The binder covers a mostly helical surface of phosphoserine phosphatase from Streptococcus thermophilus, where exposed hydrophobic side chains lie among charged ones. All structures and binding effects described here are computed, and none has been measured.

Target sequence: MSEVKGLLVMDVDSTLVQEEVIDLLGEEAGVGREVAEITERAMRGELDFRQALNERVATLKGLPDSIFEKVYARIHFNKGAKELVDELHSRGFKVGLVSGGFHETVDRLAKEAGIDYVKANHLEVIDGFLTGKVYGEIVTKDVKVAKLKDWAAENGLKLSQTIAMGDGANDLPMIKTAGIGIAFCAKPIVRVQAPYQITEPDLYKVIEILDEVGK

Starting minibinder, 83 residues: MITEEEREDAFLEMVKYLVKIAKGEDSEELYEKMQEIAKENGFSSEIVDEAYKSIYKNEGGIDDEEVYQIASYYYDKLMKELQ

The predicted pose of the binder on its target:
């Protein structure tokens, strides 16, 4: 019986993949400018996290669920994504994703990359059409921390045996909670808050950090 | 000559002031310090003022990560203007 040796938990958008999936959904829907304007308002502090999520998703009301397949075709893994997962698995690690994106696209990415665990938002679909709403637990920064802890505990791991990685300010609580916290291609203020940084868009660099820490 | 690294360091100092402003500390003095840093580093006074106002209007209602998100947005605006 193999013992789990560690856990990596990472964000999806602008970390595992190159894109922000809500932007791709907005583009396919013909509401890309509307989505971008809502994001700008949130970044200026005019909308809180939940308001921004709900307003952006509302722009998608009425779209056929076939849009998920179209968007999936436009998503690209960052360099080293599958190689990282394969290497971590060979070392007895599990890999999880925590995402402010949606299970409707993230689950396929996870399957393709060999990811073990996924927590994302849900887009409500009724009779094959998006309702413009999310349902279930919204993935906040606190939810990301909770999933890191839950998945570590499920595998008999201490937090010192975990790695957390993301590019955004909302990833910092999980980054600071993990044994190895990594800012991935992050802006300066996020970058300096993490104990480790990857500044090139190559996910395999996680292995270099893991090996350096093991010295 | 001011390097990109020196500009980043200067902006990170302003972020420390933005965190304090968000917590309700003396915003007038901190704003003046931010504008002094902006002048010394060639940052737009108007963009720094916008960053300040975004934080100040949310005083007492945002945490450090929210300040970092807002600050990162204004950093990008500053860097685009300098290009």
């Amino acid at each position: 019986m193999s013992e789990v040796k560690g856990l990596l938990v990472m964000d999806v958008d602008s970390t595992l993949v190159q894109e922000e999936v809500i932007d791709l959904l907005g583009e396919e829907a013909g509401v890309g400018r509307e989505v971008a304007e809502i994001t700008e308002r949130a970044m200026r502090g005019e909308l809180d996290f939940r308001q921004a999520l709900n307003e952006r998703v509302a722009t998608l009301k009425g779209l056929p669920d076939s849009i998920f397949e179209k968007v999936y075709a436009r998503i690209h893994f960052n360099k080293g994504a599958k190689e990282l997962v394969d290497e971590l698995h060979s070392r007895g690690f599990k890999v999880g994703l925590v995402s402010g994106g949606f299970h409707e696209t993230v689950d396929r990415l996870a399957k393709e990359a060999g990811i073990d665990y996924v927590k994302a938002n849900h887009l409500e679909v009724i009779d094959g059409f998006l309702t413009g709403k999310v349902y279930g637990e919204i993935v906040t920064k606190d939810v990301k921390v909770a999933k890191l802890k839950d998945w570590a505990a499920e595998n008999g791991l201490k937090l010192s045996q975990t790695i957390a990685m993301g590019d955004g300010a909302n990833d910092l609580p999980m980054i600071k909670t993990a044994g190895i916290g990594i800012a991935f291609c992050a802006k300066p203020i996020v970058r300096v808050q993490a104990p480790y940084q990857i500044t090139e868009p190559d996910l395999y660099k996680v292995i270099e950090i893991l090996d350096e820490v093991g010295k | 000559m001011i390097t990109e690294e020196e500009r980043e360091d200067a902006f990170l100092e302003m972020v420390k002031y933005l965190v304090k402003i968000a917590k309700g500390e003396d915003s007038e003095e901190l704003y003046e310090k931010m504008q002094e840093i902006a002048k010394e580093n060639g940052f737009s006074s108007e963009i720094v003022d916008e960053a300040y106002k975004s934080i100040y209007k949310n005083e007492g209602g945002i945490d450090d990560e929210e300040v970092y998100q807002i600050a990162s947005y204004y950093y990008d605006k500053l860097m685009k203007e300098l290009q």

At the start, binder helix 1 lies against the target's Pro188, Ile189 and Val192, and helix 3 meets the backbone of its Arg44 and Gly45. Helix 4 spans both patches and reaches target Lys141. Each design modifies the best one so far, called the template. Residues are the binder's unless assigned to the target.

## Design 1

Glutamate 8, serine 54 and aspartate 76 all change to glutamine, and the modelled interaction gets much weaker. Glu8 and Asp76 originally form salt bridges with target Arg191 and Lys187, while Ser54 hydrogen-bonds to the target's Arg44 backbone. Neutralizing both acids is a plausible cause, but the binder can no longer be placed reliably. The starting design remains the template.

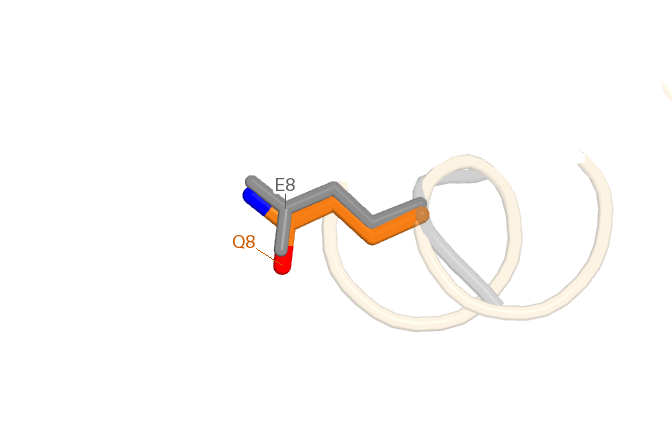
Glutamate 8 (gray) to glutamine (orange), with the old binder laid onto the new pose and no target residue (otherwise blue) near enough to draw. Dashes in these pictures mark polar contacts in a single prediction; only those that persist from model to model count as bonds in the text.

## Design 2

Changing phenylalanine 11 to histidine, glutamate 65 to tyrosine, glutamine 69 to glutamate and tyrosine 74 to tryptophan leaves predicted binding about level. In helix 4, Tyr65 gives up a salt bridge to target Lys141 but reaches its Leu172, and Trp74 hydrogen-bonds to the target's Met43 backbone. Tyr73 loses its hydrogen bond to target Glu40, so gains and losses may cancel. Nothing is carried forward.

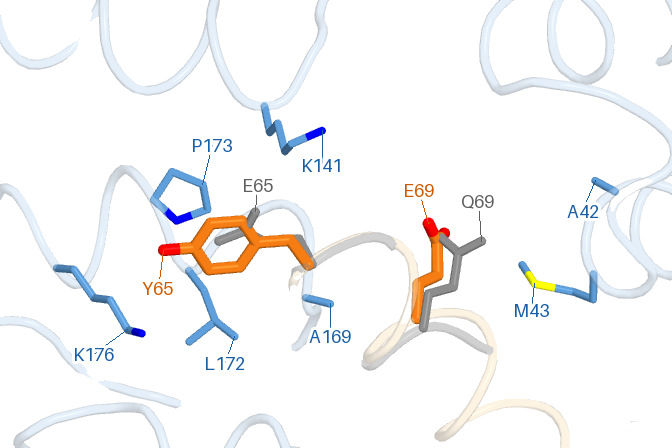
Glutamate 65 to tyrosine and glutamine 69 to glutamate, beside target Met43, Lys141 and Leu172.

## Design 3

This design takes tyrosine 52 to phenylalanine, serine 54 to alanine, glutamate 65 to tyrosine and glutamine 69 to glutamate. The modelled interaction gets slightly stronger. Ala54 rests against target Arg44 in place of the serine's hydrogen bond, and the Tyr65 ring covers target Lys141, Leu172 and Pro173. Position 69 still touches target Met43, and 52 has no lasting contact. Added nonpolar packing may explain the gain, and all four substitutions enter the template.

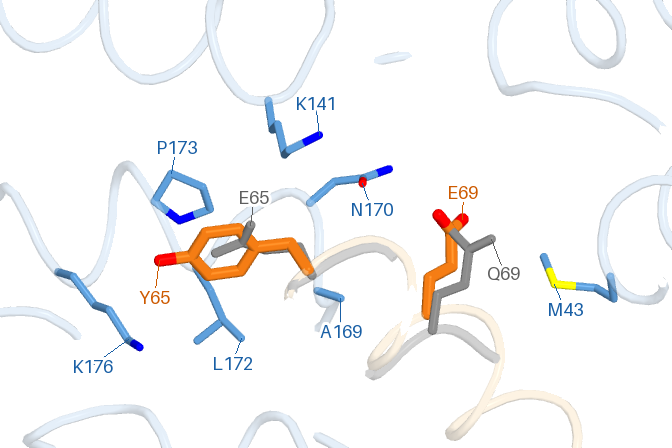
Glutamate 65 to tyrosine and glutamine 69 to glutamate, with target Met43, Lys141, Leu172 and Pro173.

## Design 4

With phenylalanine 11 changed to histidine, isoleucine 55 to valine and glycine 61 to lysine, the modelled interaction strengthens. His11 in helix 1 just grazes target Pro188, while Val55 in helix 3 and Lys61 in a loop, like their predecessors, make no consistent contact. The contacts do not explain the improvement. This becomes the template.

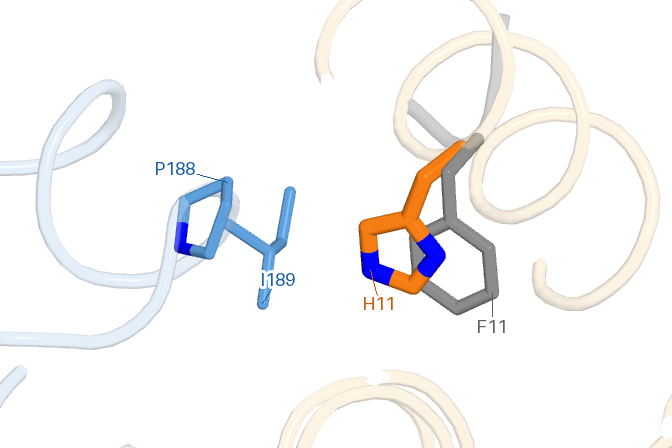
Phenylalanine 11 to histidine, near target Pro188 and Ile189.

## Design 5

Valine 15 to isoleucine, glutamine 35 to methionine, glutamate 36 to lysine and serine 72 to aspartate together weaken the modelled interaction. Positions 15 and 72 keep their target partners, Ile189 and Lys187, and the two helix 2 positions stay out of contact. Asp72 forms no salt bridge, so it may shed water without compensation. Asn58 also loses its hydrogen bond to target Gly45. The template stands.

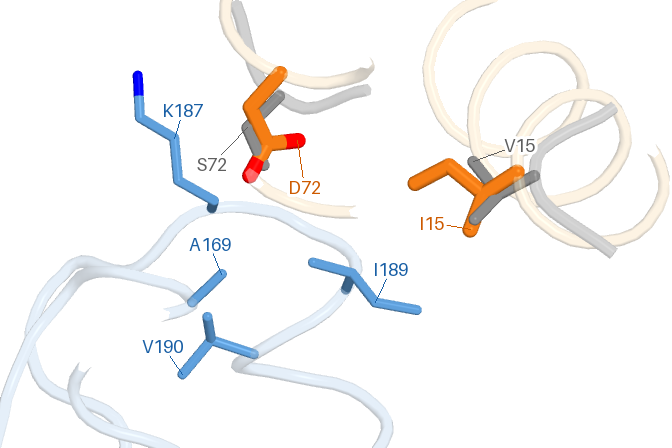
Serine 72 to aspartate and valine 15 to isoleucine, by target Lys187 and Ile189.

## Design 6

Lysine 57 goes to asparagine, serine 72 to tyrosine and tyrosine 73 to tryptophan. Predicted binding is far weaker. Lys57 hydrogen-bonds to the target's Arg44 backbone and touches its Gly45, whereas the shorter asparagine does neither. Tyr72 gains a backbone hydrogen bond to target Asp167 and Trp73 reaches target Glu40, but Tyr74 loses its bond to target Met43. The bulkier rings may shift helix 4. All three are dropped.

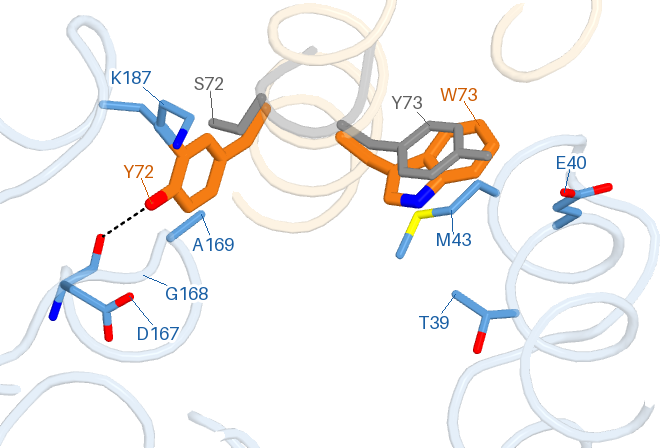
Serine 72 to tyrosine and tyrosine 73 to tryptophan, among target Glu40, Met43, Asp167 and Lys187.

## Design 7

Histidine 11 to valine, tyrosine 65 to tryptophan and glutamate 69 to leucine make the modelled interaction much weaker. The template residues touch the target around Pro188, Leu172 and Met43, respectively, but the new complex is too uncertain to compare. Extra bulk at 65 or lost charge at 69 could contribute. The template is unchanged.

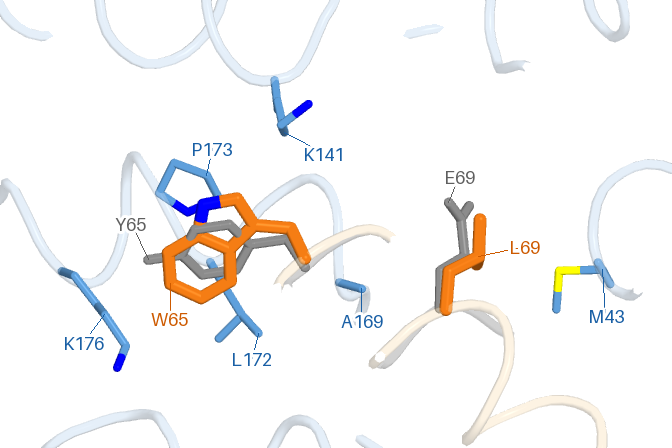
Tyrosine 65 to tryptophan and glutamate 69 to leucine, with target Met43, Lys141 and Leu172.

## Design 8

When serine 27 changes to proline, glutamate 29 to lysine and tyrosine 65 to glutamate, the modelled interaction gets weaker. Glu65 recovers the salt bridge to target Lys141 but leaves its Leu172, suggesting that ring packing is worth more here than the charge pair. The other two make no steady contact, although proline could disturb helix 2. None is kept.

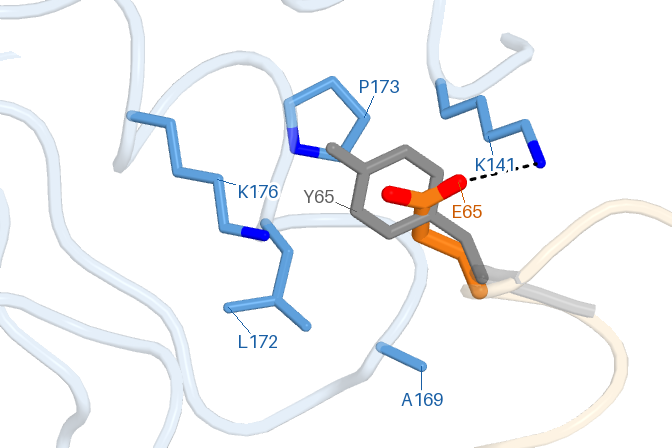
Tyrosine 65 to glutamate, facing target Lys141, Ala169, Leu172 and Pro173.

## Design 9

Valine 15 to isoleucine, glutamate 50 to leucine and tyrosine 74 to tryptophan give a stronger modelled interaction. Trp74 keeps the hydrogen bond to the target's Met43 backbone and extends its packing to target Glu40 and Arg44. Leu50 adds a contact with that arginine, whose long hydrocarbon stem can suit nonpolar neighbours. Ile15 stays on target Ile189. Trp74 also appears in design 2 without a net gain, so its value may depend on context. This is the new template.

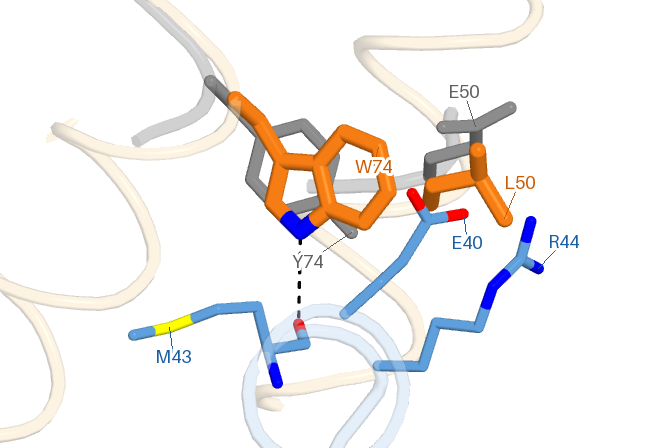
Tyrosine 74 to tryptophan and glutamate 50 to leucine, around target Glu40, Met43 and Arg44.

## Design 10

Here glutamate 8 goes to aspartate, glutamate 66 to tryptophan, and both serine 72 and aspartate 76 to glutamine. Predicted binding hardly moves. Asp8 preserves the salt bridge to target Arg191, and Trp66 extends from target Phe49 onto Met43, perhaps offsetting the lost bridge from Asp76 to target Lys187. The template is retained.

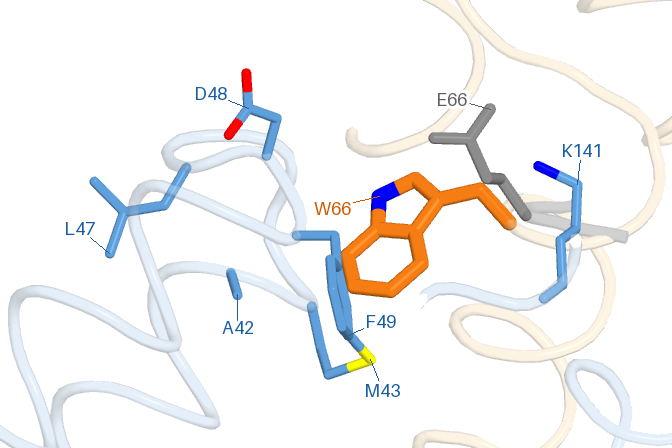
Glutamate 66 to tryptophan, next to target Met43 and Phe49.

## Design 11

After isoleucine 15 changes to valine, serine 27 to proline, tyrosine 65 to glutamate and tryptophan 74 to glutamine, the modelled interaction is far weaker. Gln74 only brushes target Met43, Leu50 and Lys57 let go of target Arg44, and position 65 again leaves target Leu172. Removing two large rings probably loosens both patches. The template stays.

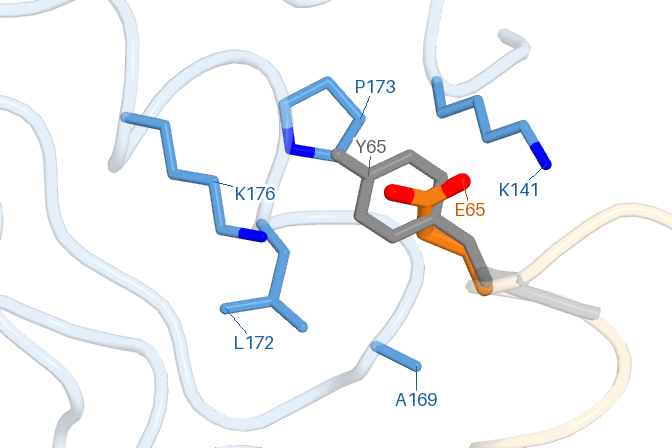
Tyrosine 65 to glutamate, beside target Lys141, Leu172 and Pro173.

## Design 12

Lysine 57 to aspartate, aspartate 63 to tryptophan and glutamate 69 to isoleucine sharply weaken the modelled interaction. No dependable pose emerges. In the template, Lys57 bonds to the target's Arg44 backbone, the loop residue Asp63 pairs with target Lys141, and Glu69 touches target Phe49. Losing these charged side chains may be responsible, and the substitutions are discarded.

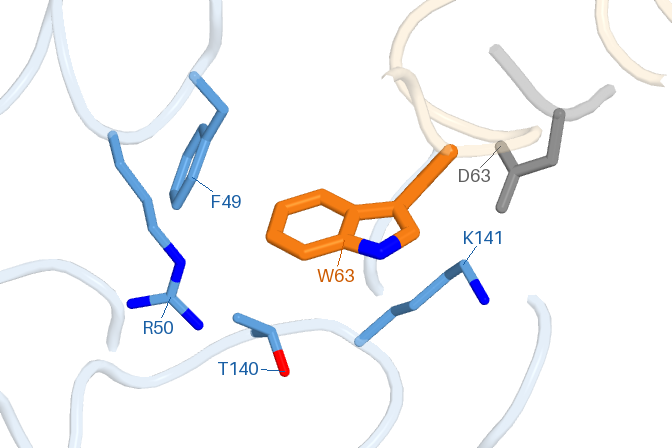
Aspartate 63 to tryptophan, near target Phe49 and Lys141.

## Design 13

Leucine 12 to isoleucine, isoleucine 15 to alanine and tyrosine 68 to phenylalanine leave the modelled interaction about as strong as before. All three positions still touch target Ile189. Phe68 lacks the hydroxyl to bond with target Gln193, but His11 gains a hydrogen bond to the target's Ile189 backbone. This patch seems to accept varied nonpolar shapes. The template does not change.

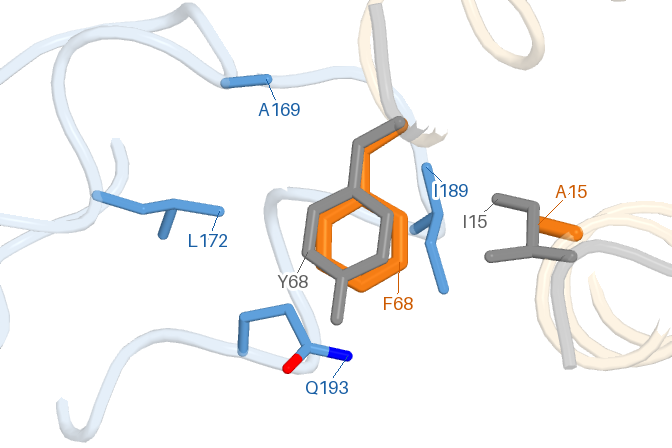
Tyrosine 68 to phenylalanine and isoleucine 15 to alanine, with target Leu172, Ile189 and Gln193.

## Design 14

Leucine 12 goes to isoleucine, tyrosine 65 to glutamate and serine 72 to aspartate, and predicted binding weakens. Ile12 loses target Ile189, and Glu65 leaves target Leu172 without gaining a salt bridge. Asp72 again touches target Lys187 without pairing with its charge. Reduced hydrophobic packing is a likely contributor, and the template holds.

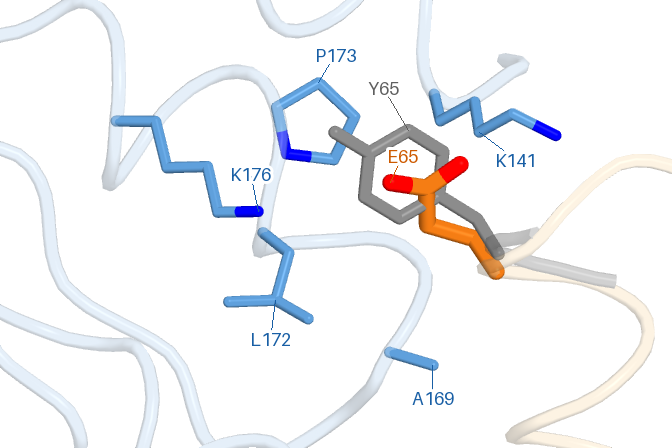
Tyrosine 65 to glutamate, among target Lys141, Ala169, Leu172 and Pro173.

## What the target wants

Design 9 is the best overall, with a confidently modelled interface and much stronger predicted binding than the start. It carries the substitutions of designs 3, 4 and 9.

Final sequence: MITEEEREDAHLEMIKYLVKIAKGEDSEELYEKMQEIAKENGFSSEIVDLAFKAVYKNEGKIDDYEVYEIASYWYDKLMKELQ

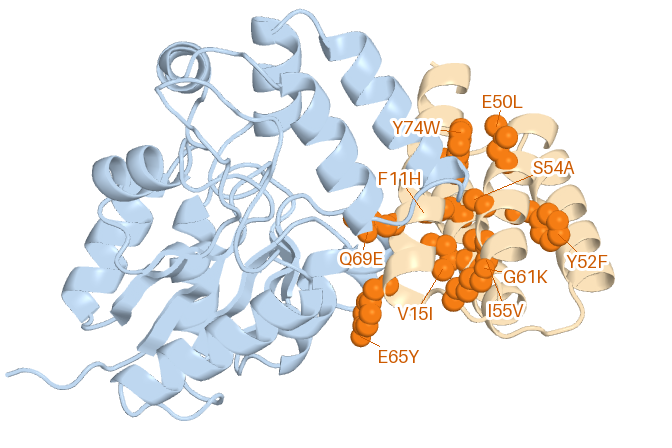
The final complex, with the target pale blue, the binder pale orange and side chains that differ from the start as orange spheres.

Because substitutions always come in groups, preferences at single positions are inferences. The predictions favor aromatic rings on helix 4: Tyr65 on target Leu172 and Pro173, and Tyr73 and Trp74 around target Glu40 and Met43. They also favor nonpolar Leu50 and Ala54 against target Arg44. Positions 12, 15 and 68 cover target Ile189 with hydrophobic side chains, apparently with some freedom of shape.

Around this packing, the favored design keeps acids at 8 and 63 for target Arg191 and Lys141, and Lys57 and Asn58 for the target backbone at Arg44 and Gly45. Asp76 looks more replaceable. Glutamate or tryptophan in place of Tyr65, aspartate or tyrosine at 72, aliphatic residues at 69, glutamine at 74 and replacement of Lys57 all accompany weaker predicted binding and are best avoided.